User: The target is a proline-rich protein from Streptomyces.

Target sequence: MVGSPSLPATPFSLPLPRRPLAPEDRGRRWVRRWYEDELGWATAPGAPVRLVLGDRFDVLDMPLAAGLAALRHLGPASPAAAQGDRMRLPVAVGGAEELPGLLEWLEWGALDLGLVGLGAGTLIDAPLLPGAPLVGGLGPRGAAVWVRPPVPGREVESSLPALSALGGAGDAPDLVRLVTTAATECHRLRLRGTATRRPVRL

Starting nanobody binder, numbered sequentially: EVQLVESGGGLVQAGGSLRLSCAASGSTGIILASRWYRQAPGKQRELVASITVVDTKWYVDSVKGRFTISRDNAENTLYLQMNSLKPEDTAVYYCWDTSGNPDGDYYWGQGTQVTVSS

Modelled complex:
Amino acid sequence: MVGSPSLPATPFSLPLPRRPLAPEDRGRRWVRRWYEDELGWATAPGAPVRLVLGDRFDVLDMPLAAGLAALRHLGPASPAAAQGDRMRLPVAVGGAEELPGLLEWLEWGALDLGLVGLGAGTLIDAPLLPGAPLVGGLGPRGAAVWVRPPVPGREVESSLPALSALGGAGDAPDLVRLVTTAATECHRLRLRGTATRRPVRL
Amino acid sequence: EVQLVESGGGLVQAGGSLRLSCAASGSTGIILASRWYRQAPGKQRELVASITVVDTKWYVDSVKGRFTISRDNAENTLYLQMNSLKPEDTAVYYCWDTSGNPDGDYYWGQGTQVTVSS
């Protein structure tokens, strides 16, 4: 047991010194600067730190289990974030707008898969970074984390799934392959939820 | 309620080894990421190592090559193998988990003391 008692309230002092930033404020400043300087990704003002979608990247948002299954079928170049029971996969700008047409073309139609494109006009909580302090004031949905972090650098677009990457066997999967895998896994989750109850006619 | 309990700390000579464990009890769901933090006297808590649900690992530069993070999902236990310990590794070590449940909860352990004598 450390013998240090609870400290009294900070002694009153006059004139008040200029206060240094609280650890949480310095941590948020560090995280904001890292995203903006190392990745070139815009952040929204305020707390918690949030990423602006539609500028440098869009996001495919899906149930966590579907995203984990899909990610294991995709190469290591596809970054992946998670928060709570959602997986968030950064994709090239325009991917959110392309998703409905891709789902129609792949014959998934308007099925409620829980697979959502997020683009301009939306924000996500900035995932915690390796090496950053764990800042206070995490968002109401708890900590967002990178399960597979993006590679640092200002030209990250080559690591993001895109429609223009069709047929590539290279560094990142194309958007069509990602959507195909994600939709399949979302559908499998729906069927498993149904299968744990009395069978119903499909 | 999830509880994280660290163990394996103690006093060790410089150059020695310790293996820290962090056992989770209660319902955790999918663990998205697990981390070891440490806090030396008079210092802020710092991230030492992390591991994600897809086995992506990260280490602070001062421990690279000496520390290894791992997770046994069957035992729901996080480990930190610490080799070639130095006096500057002296700290209270904490585990931290975040779960993929709908609430998105995260949890801290209570800490285990590691003391490295010169």

Model: Every structure and binding outcome here comes from prediction, not measurement.

User: Is the R35L, D103G variant a gain or a loss for binding?

Model: A large predicted loss, so the starting design remains the incumbent. Binder R35 in CDR1 originally rests against target L128, while D103 in CDR3 grazes target R141 and G142. The variant cannot be placed reliably on the target, so there are no new contacts to show which mutation does the harm.

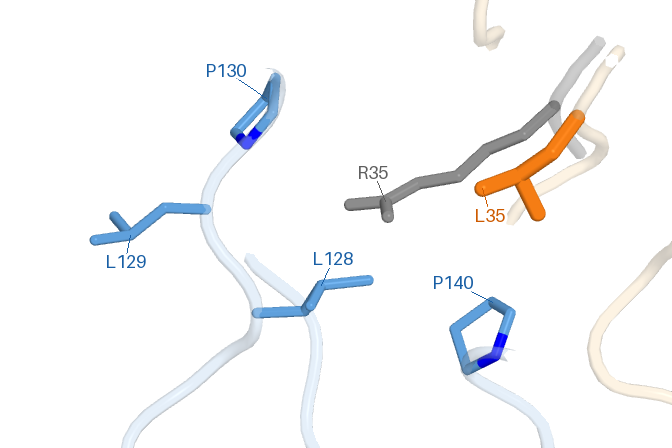
R35L is shown with target L128, L129, P130 and P140, with the old side chain gray, the new one orange and target residues blue. Here and below, any dashes link polar atoms that lie close in one sampled model; some don't hold up in repeat predictions, and the text doesn't count them.

User: Would you keep the V53I, T98N variant or drop it?

Model: Drop it; predicted binding suffers badly. In the incumbent, V53 in CDR2 meets target L68 and V147, and T98 in CDR3 meets target V145. The variant has no dependable binding pose. Isoleucine may crowd its site, or the more polar asparagine may suit a valine neighbour poorly.

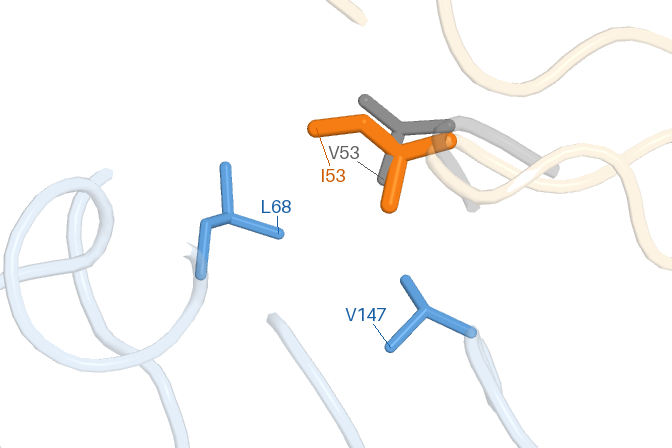
V53I is shown with target L68 and V147, with the variant laid onto the earlier design's pose.

User: If the binder carried A33V and S99L, would its binding get stronger?

Model: Yes, it is predicted to strengthen, and this variant becomes the incumbent. Binder position 33 in CDR1 sits against target V145 before and after, and position 99 in CDR3 still only brushes target G84. Valine's two extra carbons may fit the hydrophobic strand more snugly, but the contact partners are unchanged and neither mutation can take sole credit.

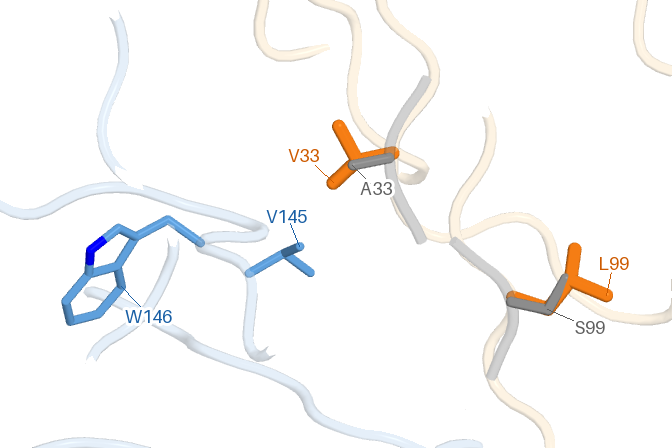
A33V and S99L are shown with target V145 and W146.

User: Where does the N101Q, P102E variant stand relative to the incumbent?

Model: Level with it in predicted binding, so the incumbent stays. In the binder's CDR3, Q101 keeps the backbone hydrogen bond that N101 makes with target D85 and adds one with target G84. However, where P102 leans on D85, E102 brings a negative charge close to that acidic residue. The extra bond and the repulsion may cancel.

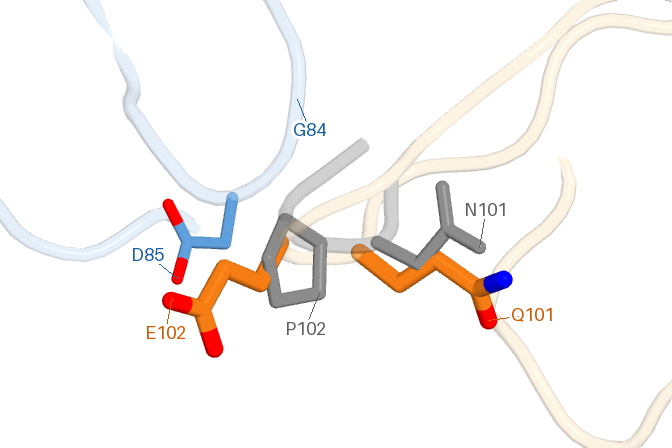
N101Q and P102E are shown with target G84 and D85.

User: Is the G29S, P102K variant a poorer binder than the incumbent?

Model: No, it is predicted to bind better, and both mutations carry forward. Binder position 29 in CDR1 has no stable target contact as either residue. In CDR3, P102's packing against target D85 gives way to a light touch of K102 on target G84 and D85. A positive charge near aspartate could help, but no salt bridge appears, so the contacts leave the gain unexplained.

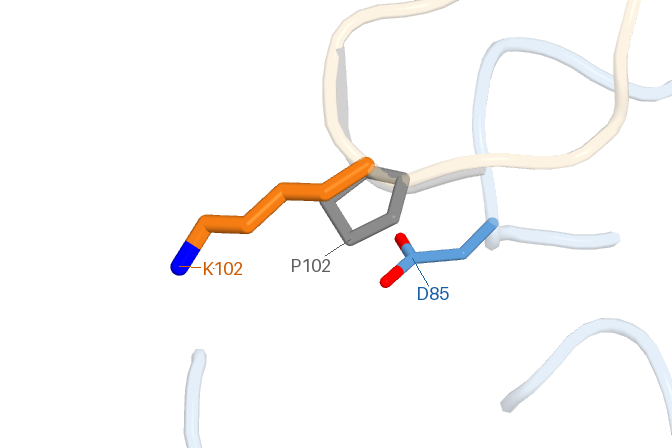
P102K is shown with target D85.

User: Is the T56E, N101Y trial a gain or a loss?

Model: A predicted loss. In the binder's CDR2, E56 keeps threonine's contact with target P149 and adds target R148. In CDR3, Y101 reaches target L64, but its backbone bond goes to target G84 instead of D85, and binder L32 loses target A82. Accommodating the ring may disturb neighbouring packing, though T56E could also contribute.

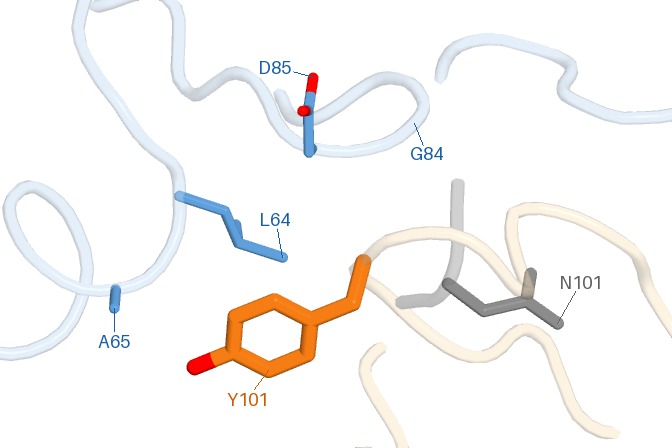
N101Y is shown with target L64, A65, G84 and D85.

User: Would you keep or drop L32Y with T56E?

Model: Drop it; modelled binding suffers. In the binder's CDR1, Y32 retains leucine's contacts with target L64, A82 and V145 and adds a hydrogen bond to the target's G84 backbone. E56 again adds target R148 to P149, while binder V53 trades target V147 for L68. New contacts evidently need not help. T56E appears in two losing trials, which makes it suspect without isolating it.

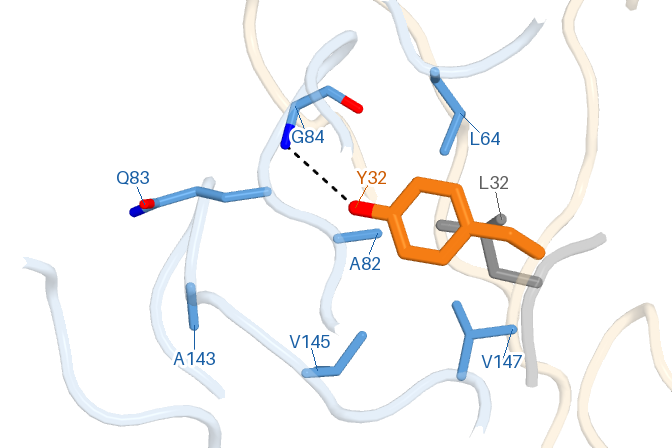
L32Y is shown with target residues including L64, A82, G84 and V145.

User: If the binder carried R35Y and T52V, would it bind more strongly?

Model: No, it is predicted to weaken greatly, and the pose shifts. Binder R35 now only skims target L128, L129, P130 and L134, and Y35 skims target L128 and V145. In CDR2, V52 still meets target V147 but loses threonine's hydrogen bond to that backbone, since valine has a similar shape without the hydroxyl. Either that change or the new ring might move the binder.

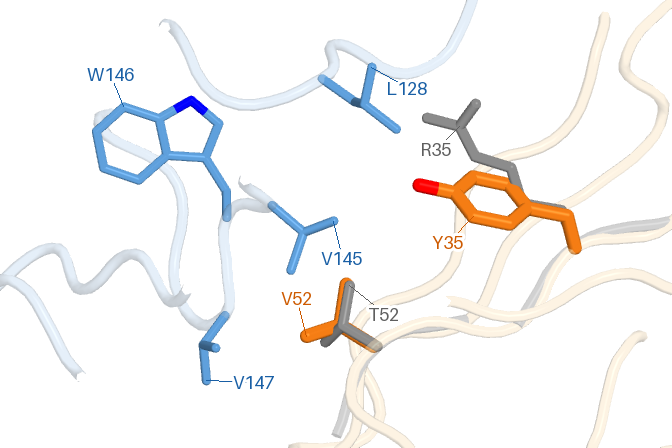
R35Y and T52V are shown with target L128, V145, W146 and V147, with the old binder laid onto the new pose.

User: Where does L32F with L99S stand against the incumbent?

Model: Far behind in predicted binding. Binder F32 keeps leucine's target partners L64, A82 and V145 and adds V147, while position 99, back to serine, still grazes target G84. The binder repositions: its I30 gains target A65, but its V33, Y37 and V53 lose target V145, L134 and V147 respectively. Together with L32Y, this suggests that an aromatic ring is too bulky here, although undoing S99L may also cost something.

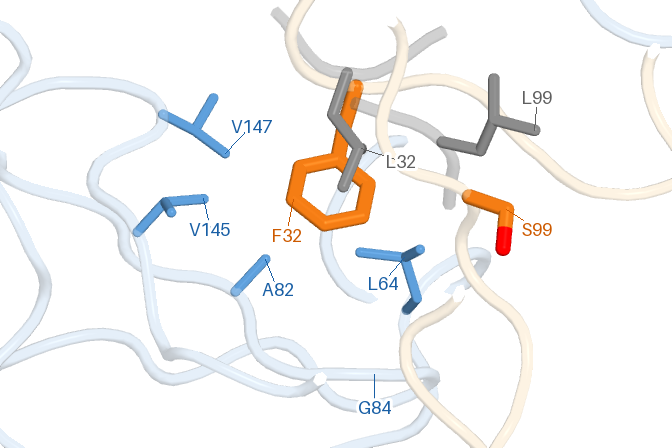
L32F and L99S are shown with target L64, A82, G84, V145 and V147.

User: Is the T52A, Y106L variant a poorer binder than the incumbent?

Model: No, it is predicted to be equivalent, and the incumbent stays. Binder A52 touches target V147 without threonine's hydrogen bond, and CDR3 position 106 moves from target L138 to G139. Elsewhere, binder T98 gains target V145, and binder D103 forms a salt bridge with target R141. Those gains may compensate, but the hydrogen bond at 52 is at least dispensable in this setting.

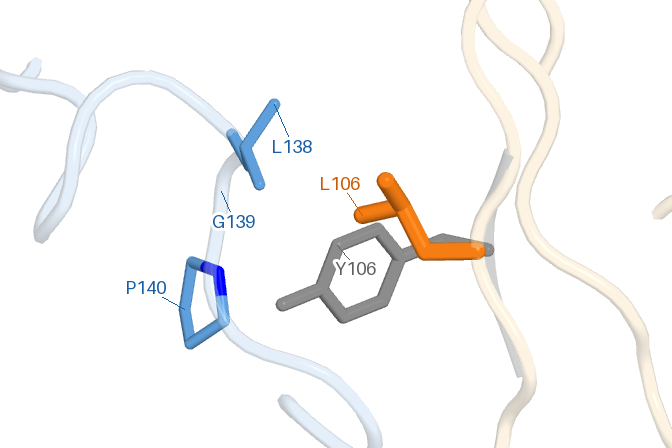
Y106L is shown with target L138, G139 and P140, with the old binder laid onto the new pose.

User: Is G100I with G104K a gain or a loss?

Model: A large computed loss. Both CDR3 glycines lightly touch the target, G100 at L64, G84 and D85, and G104 at G84 and R141 to A143. I100 presses on target L64, while K104 finds no lasting partner. Binder D105 gains target G142, but binder L32 loses target A82 and N101 loses its backbone bond to target D85. The added bulk may distort the loop, and lysine may be unwelcome near target R141.

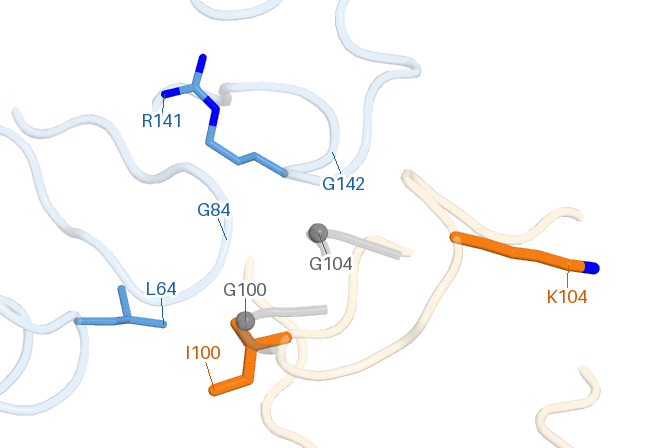
G100I and G104K are shown with target L64, G84, R141 and G142.

User: Would you keep or drop K102F with Y106T?

Model: Either way; predicted binding hardly shifts, so the incumbent holds. Binder F102 lies against target D85, which lysine only brushes. The shorter T106 gives up tyrosine's contact with target L138, and binder T98 gains target V145. Packing gained may balance packing lost.

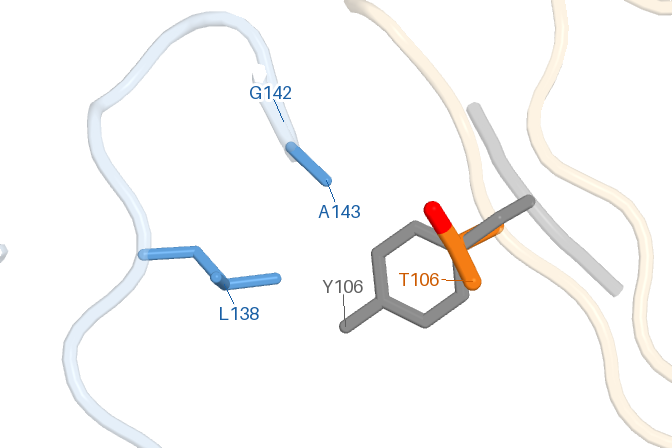
Y106T is shown with target L138, G142 and A143.

User: Would R35P and D103N make binding stronger?

Model: No, it is expected to stay about the same, and neither is adopted. Binder P35 loses arginine's glancing contacts around target L128, while N103 grazes target R141 and G142 just as aspartate does. In the binder's framework, Y37 and W108 lose target L134, and Y37 gains target G137. Arginine at 35 thus seems inessential, and the contacts do not explain why this pair fares so differently from those containing R35L or R35Y.

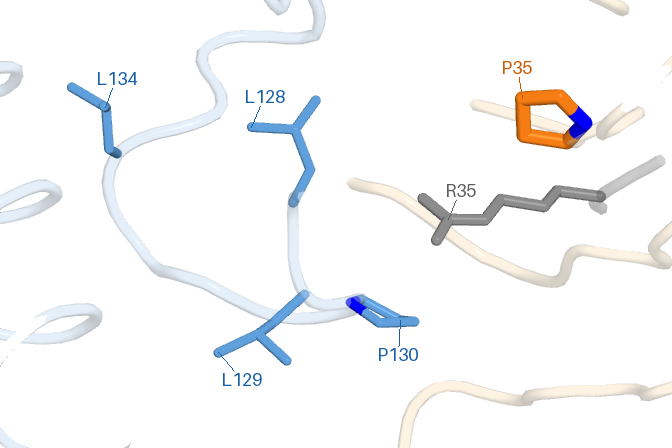
R35P is shown with target L128, L129, P130 and L134.

User: Where does the T52L, W96Y variant stand relative to the incumbent?

Model: Far behind, by prediction. Binder L52 keeps contact with target V147 and reaches P149, but loses the backbone hydrogen bond. In CDR3, W96 rests on target L128, whereas Y96 only skims target L134 and G139. The smaller ring may cover this hydrophobic patch poorly, and leucine may be too large at 52.

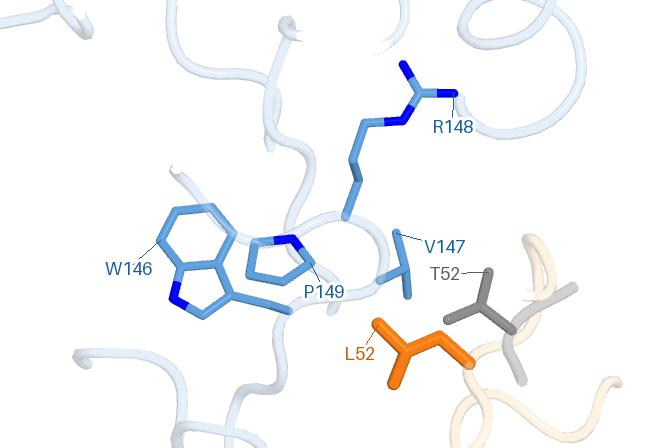
T52L is shown with target W146, V147, R148 and P149.

User: Is V33L with T52L a poorer binder than the incumbent?

Model: Yes, a far poorer one in the predictions. Binder L33 meets target V145 as valine does. L52 again loses the hydrogen bond, spreading from target V147 onto P130, W146 and P149, and binder S50 also gains P130. Crowding is plausible: the trial with alanine at 52 holds level without that bond, while those with the larger valine or leucine fall sharply. Each carries a second mutation, however.

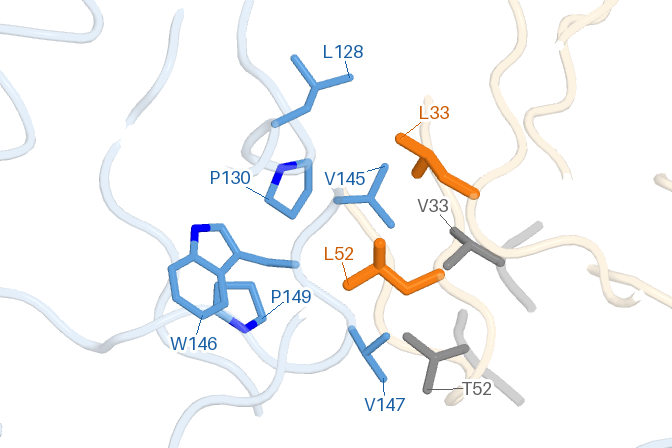
T52L and V33L are shown with target L128, P130, V145, W146, V147 and P149.

User: Is the I31V, G104A variant a gain or a loss?

Model: A predicted gain, making it the incumbent. Binder position 31 in CDR1 has no consistent target contact either way. In CDR3, where G104 only grazes the target, A104 nestles against target Q83 and G142 and forms a backbone hydrogen bond with A143. Binder T98 also gains target A143 and V145. A methyl group may fill a small space and steady the loop where lysine would not fit, though I31V could contribute indirectly.

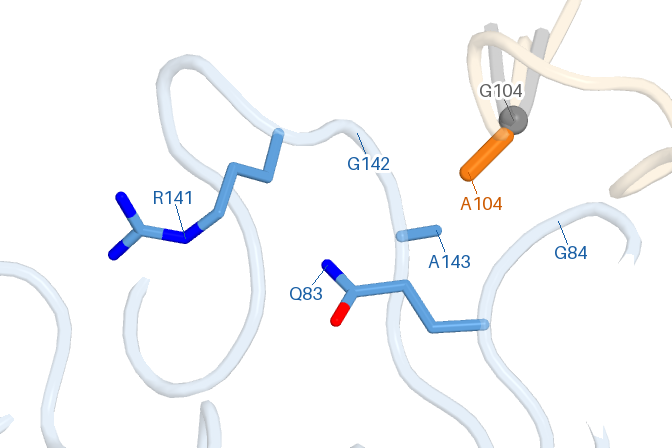
G104A is shown with target Q83, G84, R141, G142 and A143.

User: Would you keep or drop N101H with K102Y?

Model: Drop it; computed binding suffers greatly. Binder H101 only brushes target G84 and D85, losing asparagine's backbone bond to D85, while Y102 sits more firmly on D85 than lysine does. Binder W96, T98 and A104 lose target L134, A143 and Q83 respectively. Since an aromatic residue at 102 is tolerated in the K102F trial, a disturbed backbone at 101 seems the likelier cause.

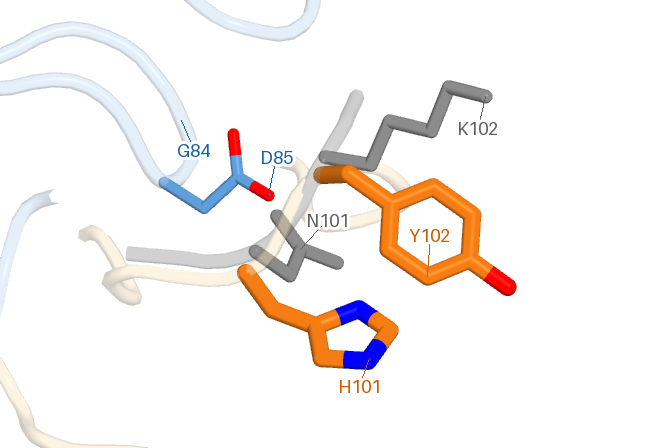
K102Y and N101H are shown with target G84 and D85.

User: Which design is best overall?

Model: The incumbent carrying G29S, I31V, A33V, S99L, P102K and G104A. It is predicted to bind far better than the starting design, and its interface is modelled with confidence.

Final sequence: EVQLVESGGGLVQAGGSLRLSCAASGSTSIVLVSRWYRQAPGKQRELVASITVVDTKWYVDSVKGRFTISRDNAENTLYLQMNSLKPEDTAVYYCWDTLGNKDADYYWGQGTQVTVSS

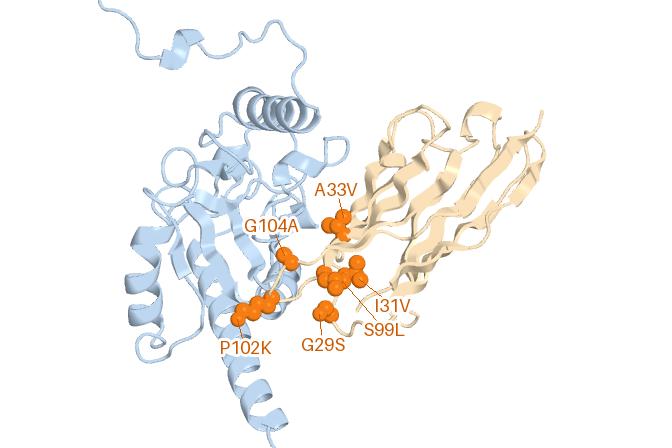
The whole final complex is shown with the target pale blue, the binder pale orange and side chains that differ from the start as orange spheres.

User: What does this target want from a binder?

Model: The predictions favor compact, mostly hydrophobic side chains over the target strand bearing V145 and V147. Binder L32, V33 and T98 cover V145, with L32 also reaching target L64 and A82, while binder T52, V53 and V54 cover V147. Larger residues meet the neighbouring patch: binder L47 and W58 on target P130, W96 on target L128 and L134, and Y37 and W108 on L134.

Along the target's loops, the predictions favor backbone hydrogen bonds from CDR3, with N101 paired to target D85 and a small alanine at 104 paired to target A143. Binder positions 102 and 106 appear more tolerant, with lysine and tyrosine in the best design.

Because mutations come in pairs, the cautions are inferences. The predictions disfavor binder variants with aromatics at 32 or 101, valine or leucine at 52, a smaller ring at 96, or bulk at 100 and 104. Above all, they favor small additions that leave the surrounding packing and backbone bonds intact.